Designing an antibody Fv against an SLH domain-containing protein from Bacillota

Target sequence: MTREQMAVLLYRYAGYQMADTIDRAPLDSFPDSSKVSDWAYEAMSWAVAQGILTGSANGTVIMLNPTGSATRAELATVLMRYQER

Starting Fv, numbered sequentially along each chain: VH: DVQLQESGPSLVKPSQTLSLTCSVTGDSVSRKYWSWIRKFPGNRLEYMGYVNLSGSPSYNPSLKSRISITRDTSKNQYYLDLNSVTTEDTATYYCANYAPFYWGQGTLVTVSA VL: DIVLTQSPATLSVTPGNSVSLSCRASQSVKRFLHWYQQKSHESPRLLIKYGTELDSGIPSRFRGRGRGTRFRLSINSVETEDFGMYFCQQSFKTPHTFGGGTKLEIK

The two are predicted to dock like this:
Amino acid sequence: MTREQMAVLLYRYAGYQMADTIDRAPLDSFPDSSKVSDWAYEAMSWAVAQGILTGSANGTVIMLNPTGSATRAELATVLMRYQER
Amino acid sequence: DVQLQESGPSLVKPSQTLSLTCSVTGDSVSRKYWSWIRKFPGNRLEYMGYVNLSGSPSYNPSLKSRISITRDTSKNQYYLDLNSVTTEDTATYYCANYAPFYWGQGTLVTVSA
Amino acid sequence: DIVLTQSPATLSVTPGNSVSLSCRASQSVKRFLHWYQQKSHESPRLLIKYGTELDSGIPSRFRGRGRGTRFRLSINSVETEDFGMYFCQQSFKTPHTFGGGTKLEIK
Repeated sequence: MTREQMAVLLYRYAGYQMADTIDRAPLDSFPDSSKVSDWAYEAMSWAVAQGILTGSANGTVIMLNPTGSATRAELATVLMRYQER
Repeated sequence: DVQLQESGPSLVKPSQTLSLTCSVTGDSVSRKYWSWIRKFPGNRLEYMGYVNLSGSPSYNPSLKSRISITRDTSKNQYYLDLNSVTTEDTATYYCANYAPFYWGQGTLVTVSA
Repeated sequence: DIVLTQSPATLSVTPGNSVSLSCRASQSVKRFLHWYQQKSHESPRLLIKYGTELDSGIPSRFRGRGRGTRFRLSINSVETEDFGMYFCQQSFKTPHTFGGGTKLEIK
């Protein structure tokens, strides 16, 4: 599962929970924002705005890494952050 | 429910700094991206900039070095400073979330000698 | 910056009639186009988000359509409370930008 797929699943889950999914963050400030699929853009923007996804370091630059693999540990961290919100 | 309330002076002299406060209730200022928008006479709206979850700002290039957006998490507030104002900065100023889907009530600031 | 052009600038209507407002973007904003109503001495009120989604509590006589560069806001059977300014706004690219507005006024 990619990181952008994980964001979409959480976004859909938050919608079922009637949670607030209104907030967005800019993605165009990340160097790799063009790699975000059109179908995932809204969910990624929401997840960044919620602090659920914080980006990953690549040297001195923070990247979205939308096509990167989401690990089981990363999924657990993201779910914990969502539940703590 | 999140509520946003602007406060600050309604009259500022040219060349001075316009300083406004947004007080946030119903959520923590550190949990969302927050923005400032202004509406000029004649109904033109301008998105001025925002502050992110870590307190780092991003500004509309049209305002460049004149603008500063900061926050104070202990007071649950964020701020707008606009330097070297002219009469062309006369506008109603709003605080809002990032999008901006929800807005404060707005405060009219007049820049006049 | 993405320029949003709203037309007409002013629209005069008798209550009970239907109207359609236009917003055109200088480049595609996909579905990241939103509509606001602003009455005198009030803050903007979100009506439609993402081109077509009615915000909570907004009457069903409001309808949004479009994507890409061409968007419309329709109001079926305009009510007296609907008069005021209407703005479109894009959130696809920073800086976010607003249209110049359409004033809806009583005929």

Every structure here is predicted, and every binding outcome is inferred from those models rather than measured.

Mutant 1. With VH K32E and F101L, predicted binding is reduced relative to the starting design, which remains the incumbent, or best so far. VH Lys32 forms salt bridges with target Asp20 and Asp23, and VH Phe101 rests against target Ile22. The mutant cannot be placed reliably, but a glutamate facing two aspartates would plausibly be repelled.

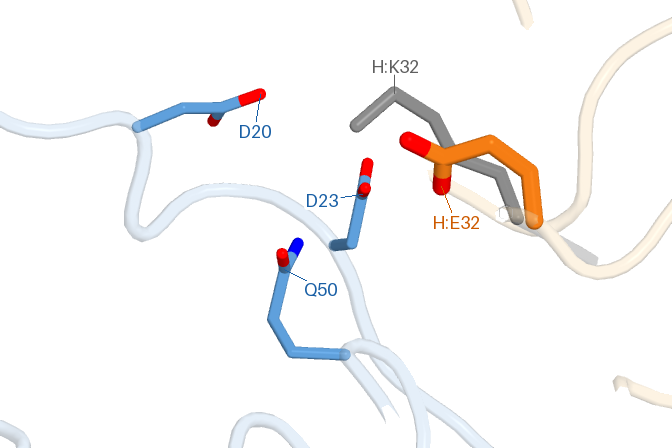
VH K32E near target Asp20 and Asp23, with the old side chain gray, the new one orange and target residues blue. Here and below, any dashes link polar atoms that lie close in one sampled model; some don't hold up in repeat predictions, and the text doesn't count them.

Mutant 2. Combining VH Y50P and N97Y with VL Y50G gives a poorer predicted binder. In the incumbent, VH Tyr50 meets target Pro26, VH Asn97 hydrogen-bonds to target Asp23, and VL Tyr50 lies against target Arg24 and Glu42, hydrogen-bonding to the arginine. All three side chains go at once, and the new binding mode is uncertain.

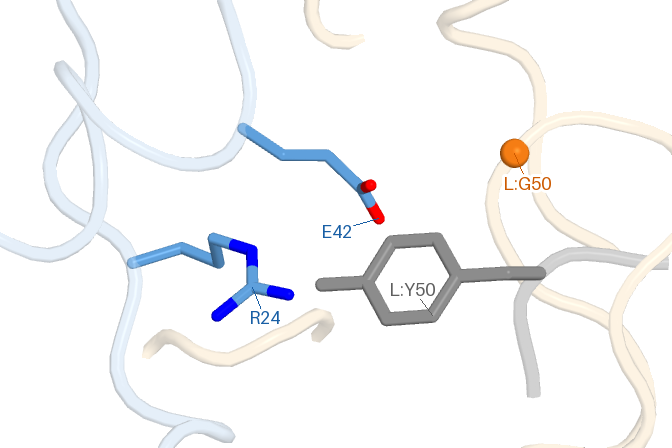
VL Y50G beside target Arg24 and Glu42.

Mutant 3. VH Y33K and L53V plus VL F32Y underperform in silico. VH Tyr33 covers target Ala25, Pro26 and Ala49, a nonpolar patch that may suit lysine poorly. Without a dependable model of the complex, however, the changes to VL Phe32, against target Tyr41 and Glu42, and to the peripheral VH Leu53 cannot be ruled out.

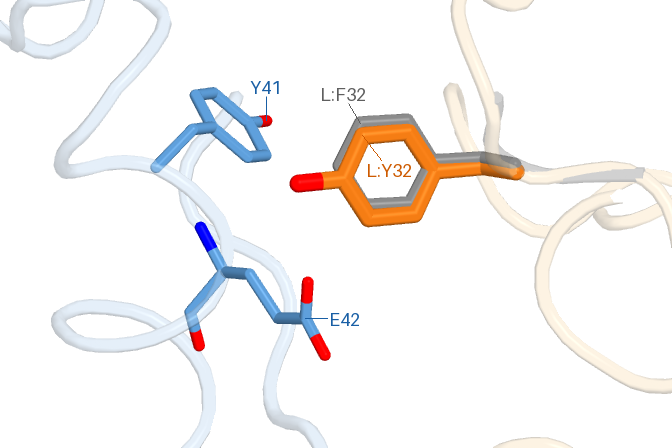
VL F32Y, laid onto the earlier design's pose, with target Tyr41 and Glu42.

Mutant 4. After VH R31L, L53I and Y98F, predicted affinity decreases. VH Arg31 and Leu53 only graze the target, while VH Tyr98 lies along target Arg24, Ala25 and Pro26. Phenylalanine keeps the ring, yet no reliable arrangement emerges, and the contacts do not explain the loss.

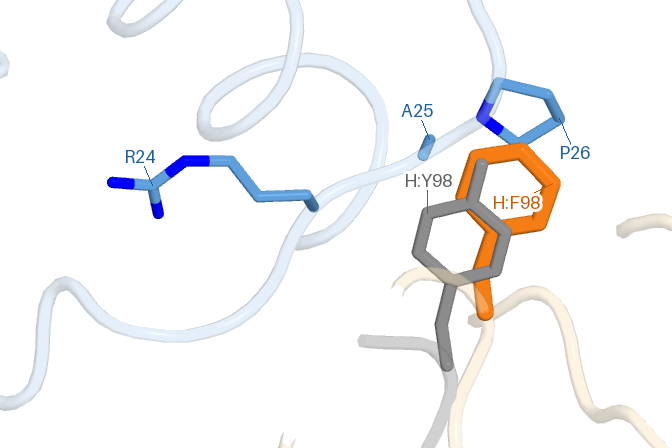
VH Y98F with target Arg24, Ala25 and Pro26.

Mutant 5. The set VH Y33F, VH Y98D and VL K93E is computed to be unfavorable. Both original tyrosines contact target Ala25 and Pro26, and VL Lys93 brushes target Asp28. The new contacts are unresolved, though adding two carboxylates near an acid-rich surface could be costly.

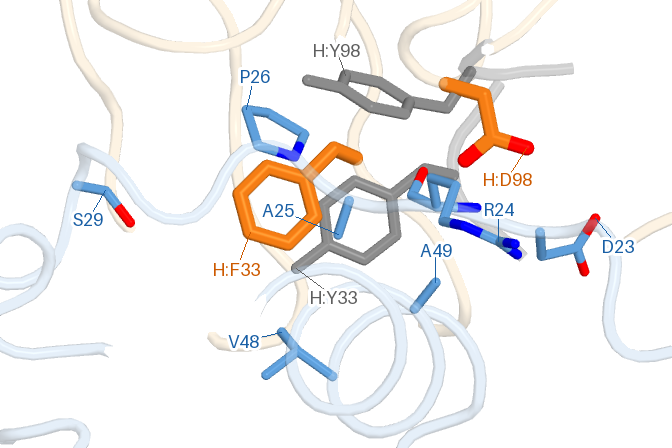
VH Y33F and Y98D with target Arg24, Ala25, Pro26 and Ala49.

Mutant 6. With VL K30R, F32M and F92Y, predicted binding is improved, and all three substitutions carry forward. VL Arg30 keeps the salt bridge to target Asp38 and adds a hydrogen bond to the target Val36 backbone, as arginine's several donors allow. VL Met32 retains target Tyr41 but gives up Glu42, while VL Tyr92 turns a marginal contact with that same tyrosine into packing. VH Ala99 and Phe101 also gain contact with target Arg24, so the benefit may be shared.

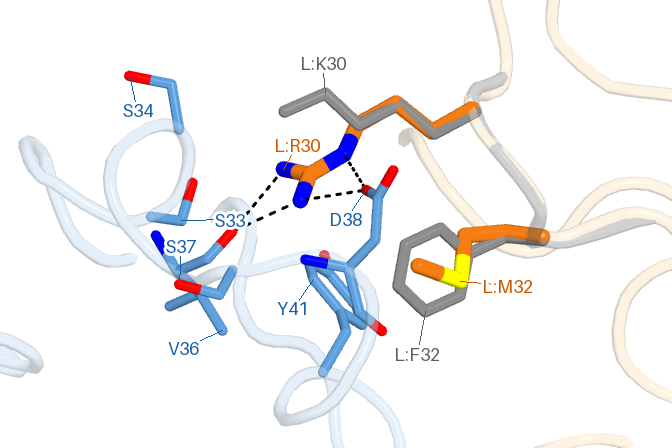
VL K30R and F32M near target Val36, Asp38 and Tyr41, with the old binder laid onto the new pose.

Mutant 7. VH K32R with VL R31Y and T94Y yields a poorer predicted binder than the new incumbent. VH Arg32 preserves the salt bridges, and VL Tyr31 still touches target Asp38. VL Tyr94 keeps the backbone hydrogen bond with target Asp28 but loses the one from threonine's hydroxyl, a plausible cause of the decline.

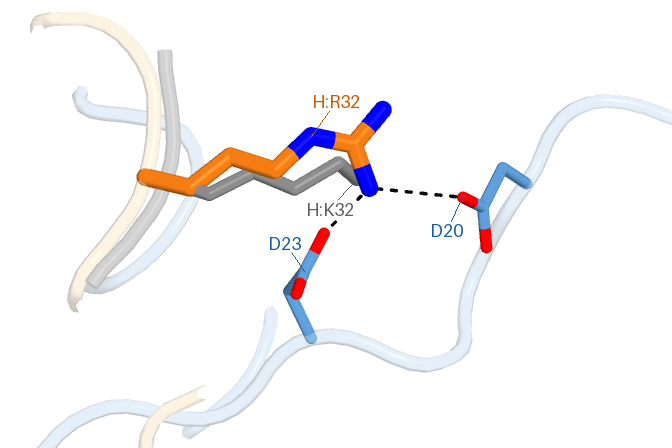
VH K32R beside target Asp20 and Asp23.

Mutant 8. After VH Y98K with VL Y50F and K93Q, predicted affinity decreases sharply. Phenylalanine lacks the hydroxyl that VL Tyr50 offers target Arg24, and VH Lys98 replaces a ring beside that arginine with a like charge. Either could matter, but the modelled complex is too uncertain to tell.

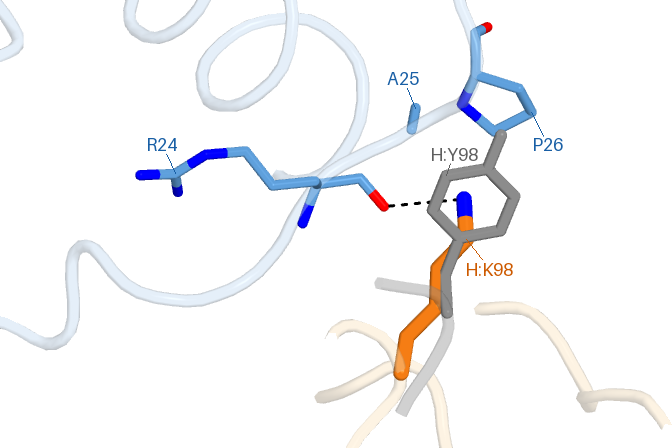
VH Y98K with target Arg24, Ala25 and Pro26.

Mutant 9. The pair VH Y50D and Y98H is computed to be strongly unfavorable. Both tyrosines lean on target Pro26, and aromatic faces generally pair well with proline. More polar replacements may serve this spot badly, although their contacts cannot be assigned.

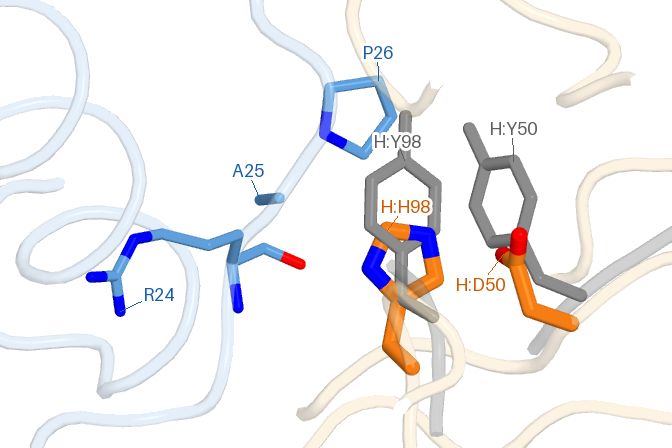
VH Y98H and Y50D near target Arg24, Ala25 and Pro26.

Mutant 10. VH Y98V and F101W plus VL H96T outperform the incumbent in silico and are retained. VH Val98 keeps only target Pro26 from tyrosine's partners, and VH Trp101 meets target Arg24, where phenylalanine also reached Ile22. VL position 96 makes no stable contact either way, and VH Asn97 loses its hydrogen bond to target Asp23. A broad indole may suit arginine, but the contacts alone do not explain the gain.

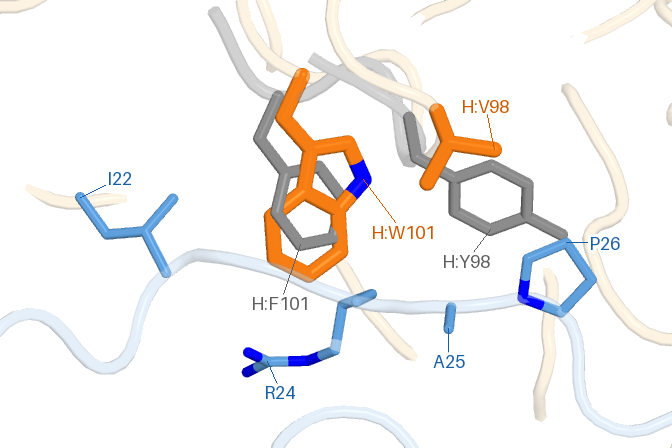
VH Y98V and F101W with target Ile22, Arg24 and Pro26.

Mutant 11. Combining VH K32R and Y102I gives a better predicted binder, which becomes the incumbent. VH Arg32 bridges target Asp20 and Asp23 just as lysine does. VH Ile102 drops tyrosine's hydrogen bond to target Asp23 but keeps a nonpolar contact with target Ile22, and VL Thr94 now reaches target Pro26. Since VH K32R also appears in mutant 7, its own contribution is unclear.

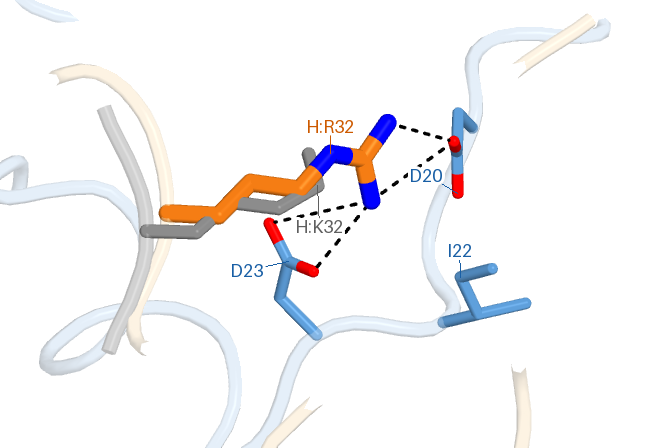
VH K32R with target Asp20, Ile22 and Asp23.

Mutant 12. With VH R32Y, VH L53Y and VL M32L, predicted binding is greatly reduced. VH Tyr32 hydrogen-bonds to target Asp20, but the salt bridges vanish, probably at a cost. VL Leu32 still touches target Tyr41, whereas VL Tyr92 no longer does. New packing of VH Tyr53 against target Ala49 and Gly51 does not compensate.

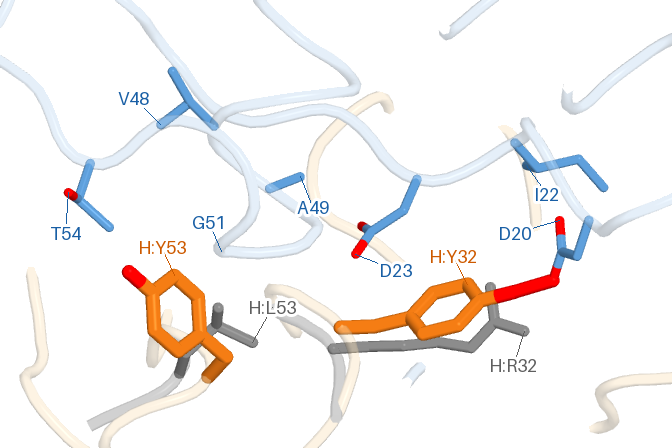
VH R32Y and L53Y with target Asp20, Asp23, Ala49 and Gly51.

Mutant 13. VL R30K, Y50K and Y92D underperform in silico by a wide margin. They replace the arginine bonded to the backbone of target Ser34 and Val36, the tyrosine bonded to target Arg24, and the ring against target Tyr41. No trustworthy placement results, so these possible losses cannot be weighed separately.

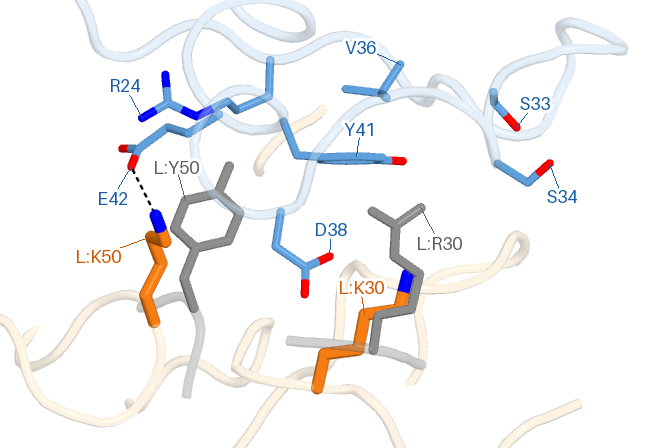
VL R30K and Y50K with target Arg24, Ser34, Val36, Asp38 and Glu42.

Mutant 14. The pair VL R31K and Y50R makes a much poorer predicted binder. VL Lys31 loses steady contact with target Asp38. VL Arg50 stays against target Glu42 but forfeits the hydrogen bond to target Arg24, suggesting that a neutral tyrosine fits better between these opposite charges.

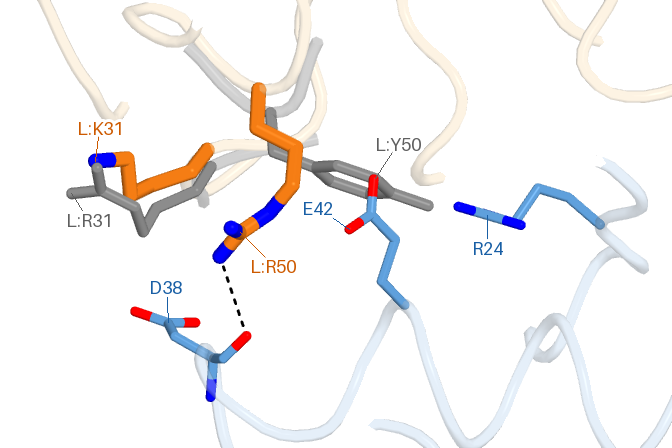
VL Y50R and R31K with target Arg24, Asp38 and Glu42.

Mutant 15. After VH L53D with VL Y92W and K93R, predicted affinity decreases. VL Trp92 keeps target Tyr41 and adds Ser34, VL Arg93 stays on target Asp28, and VH Asp53 remains marginal. The cost may lie elsewhere, as VH Tyr33 loses target Ala49 and VL Thr94 loses target Pro26.

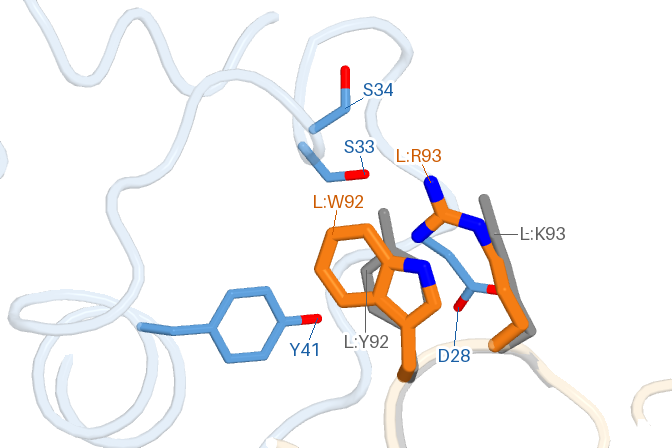
VL Y92W and K93R with target Asp28, Ser34 and Tyr41.

Mutant 16. The set VH L53M, A99L and I102V is computed to be highly unfavorable. VH Met53 gains contact with target Ala49 and Gln50, and VH Leu99 stays on target Arg24, but the shorter VH Val102 scarcely reaches target Ile22. VH Asp27 also approaches target Asp20, and VL Thr94 leaves target Pro26. Lost packing and charge repulsion may outweigh the additions.

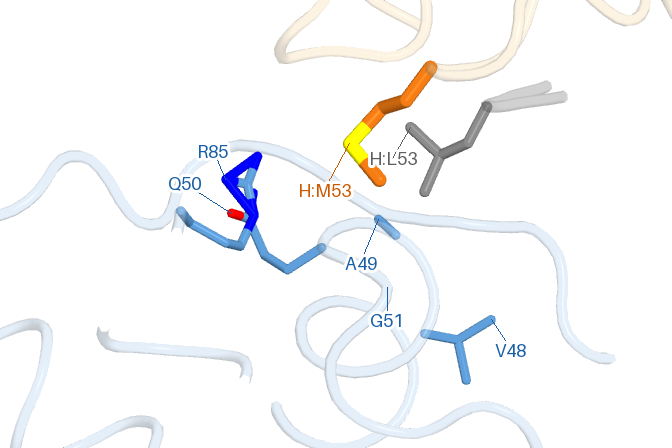
VH L53M near target Val48, Ala49, Gln50 and Gly51.

Mutant 17. With VH L53F, VH A99G and VL T94G, predicted binding is markedly reduced. The glycines remove VH Ala99's methyl beside target Arg24 and VL Thr94's side chain at target Pro26 and Asp28. They may also loosen both loops, though the bound geometry is unresolved.

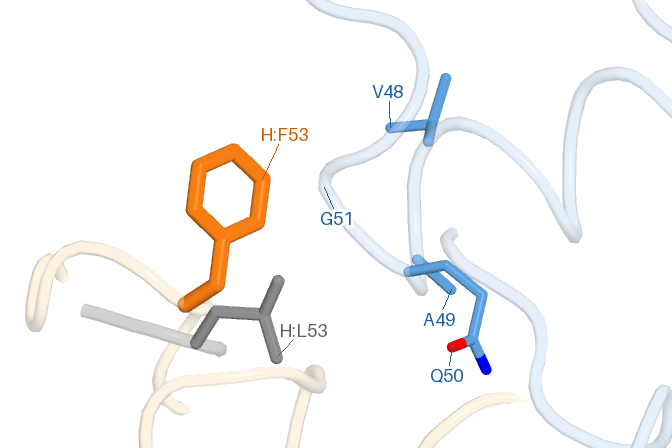
VH L53F near target Val48, Ala49, Gln50 and Gly51.

The best design overall is mutant 11: VH: DVQLQESGPSLVKPSQTLSLTCSVTGDSVSRRYWSWIRKFPGNRLEYMGYVNLSGSPSYNPSLKSRISITRDTSKNQYYLDLNSVTTEDTATYYCANVAPWIWGQGTLVTVSA VL: DIVLTQSPATLSVTPGNSVSLSCRASQSVRRMLHWYQQKSHESPRLLIKYGTELDSGIPSRFRGRGRGTRFRLSINSVETEDFGMYFCQQSYKTPTTFGGGTKLEIK

It carries VH K32R, Y98V, F101W and Y102I with VL K30R, F32M, F92Y and H96T. It is a far better predicted binder than the starting design, and its interface is modelled with moderate confidence.

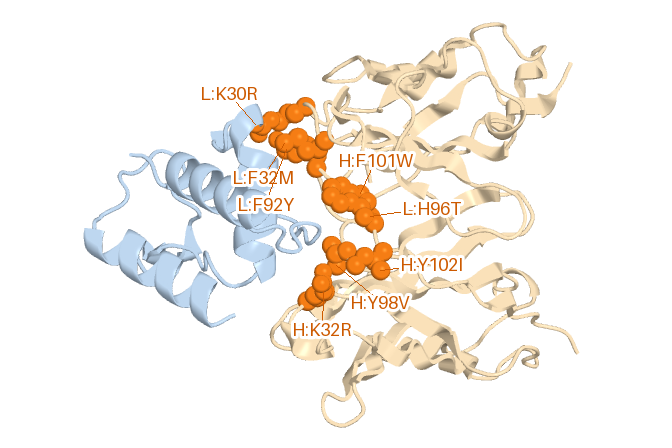
The final complex, with the target pale blue, the binder pale orange and side chains that differ from the start as orange spheres.

The predictions favor positive side chains facing the target's aspartates: VH Arg32 at Asp20 and Asp23, and VL Arg30 at Asp38, where it also bonds to the nearby backbone. They favor nonpolar or aromatic cover from VH Tyr33, Tyr50 and Val98 around target Pro26, from VH Trp101 and Ile102 around target Ile22 and Arg24, and from VL Met32 and Tyr92 at target Tyr41. Hydroxyls appear useful at VL Tyr50 and Thr94, for target Arg24 and Asp28 respectively.

The predictions disfavor removing the positive charge at VH position 32, replacing VL Tyr50 or Thr94, and adding acidic residues at the interface. Extra contact at VH position 53 does not rescue a design that loses interactions elsewhere. Because every mutant combines substitutions, each of these position-level preferences remains an inference.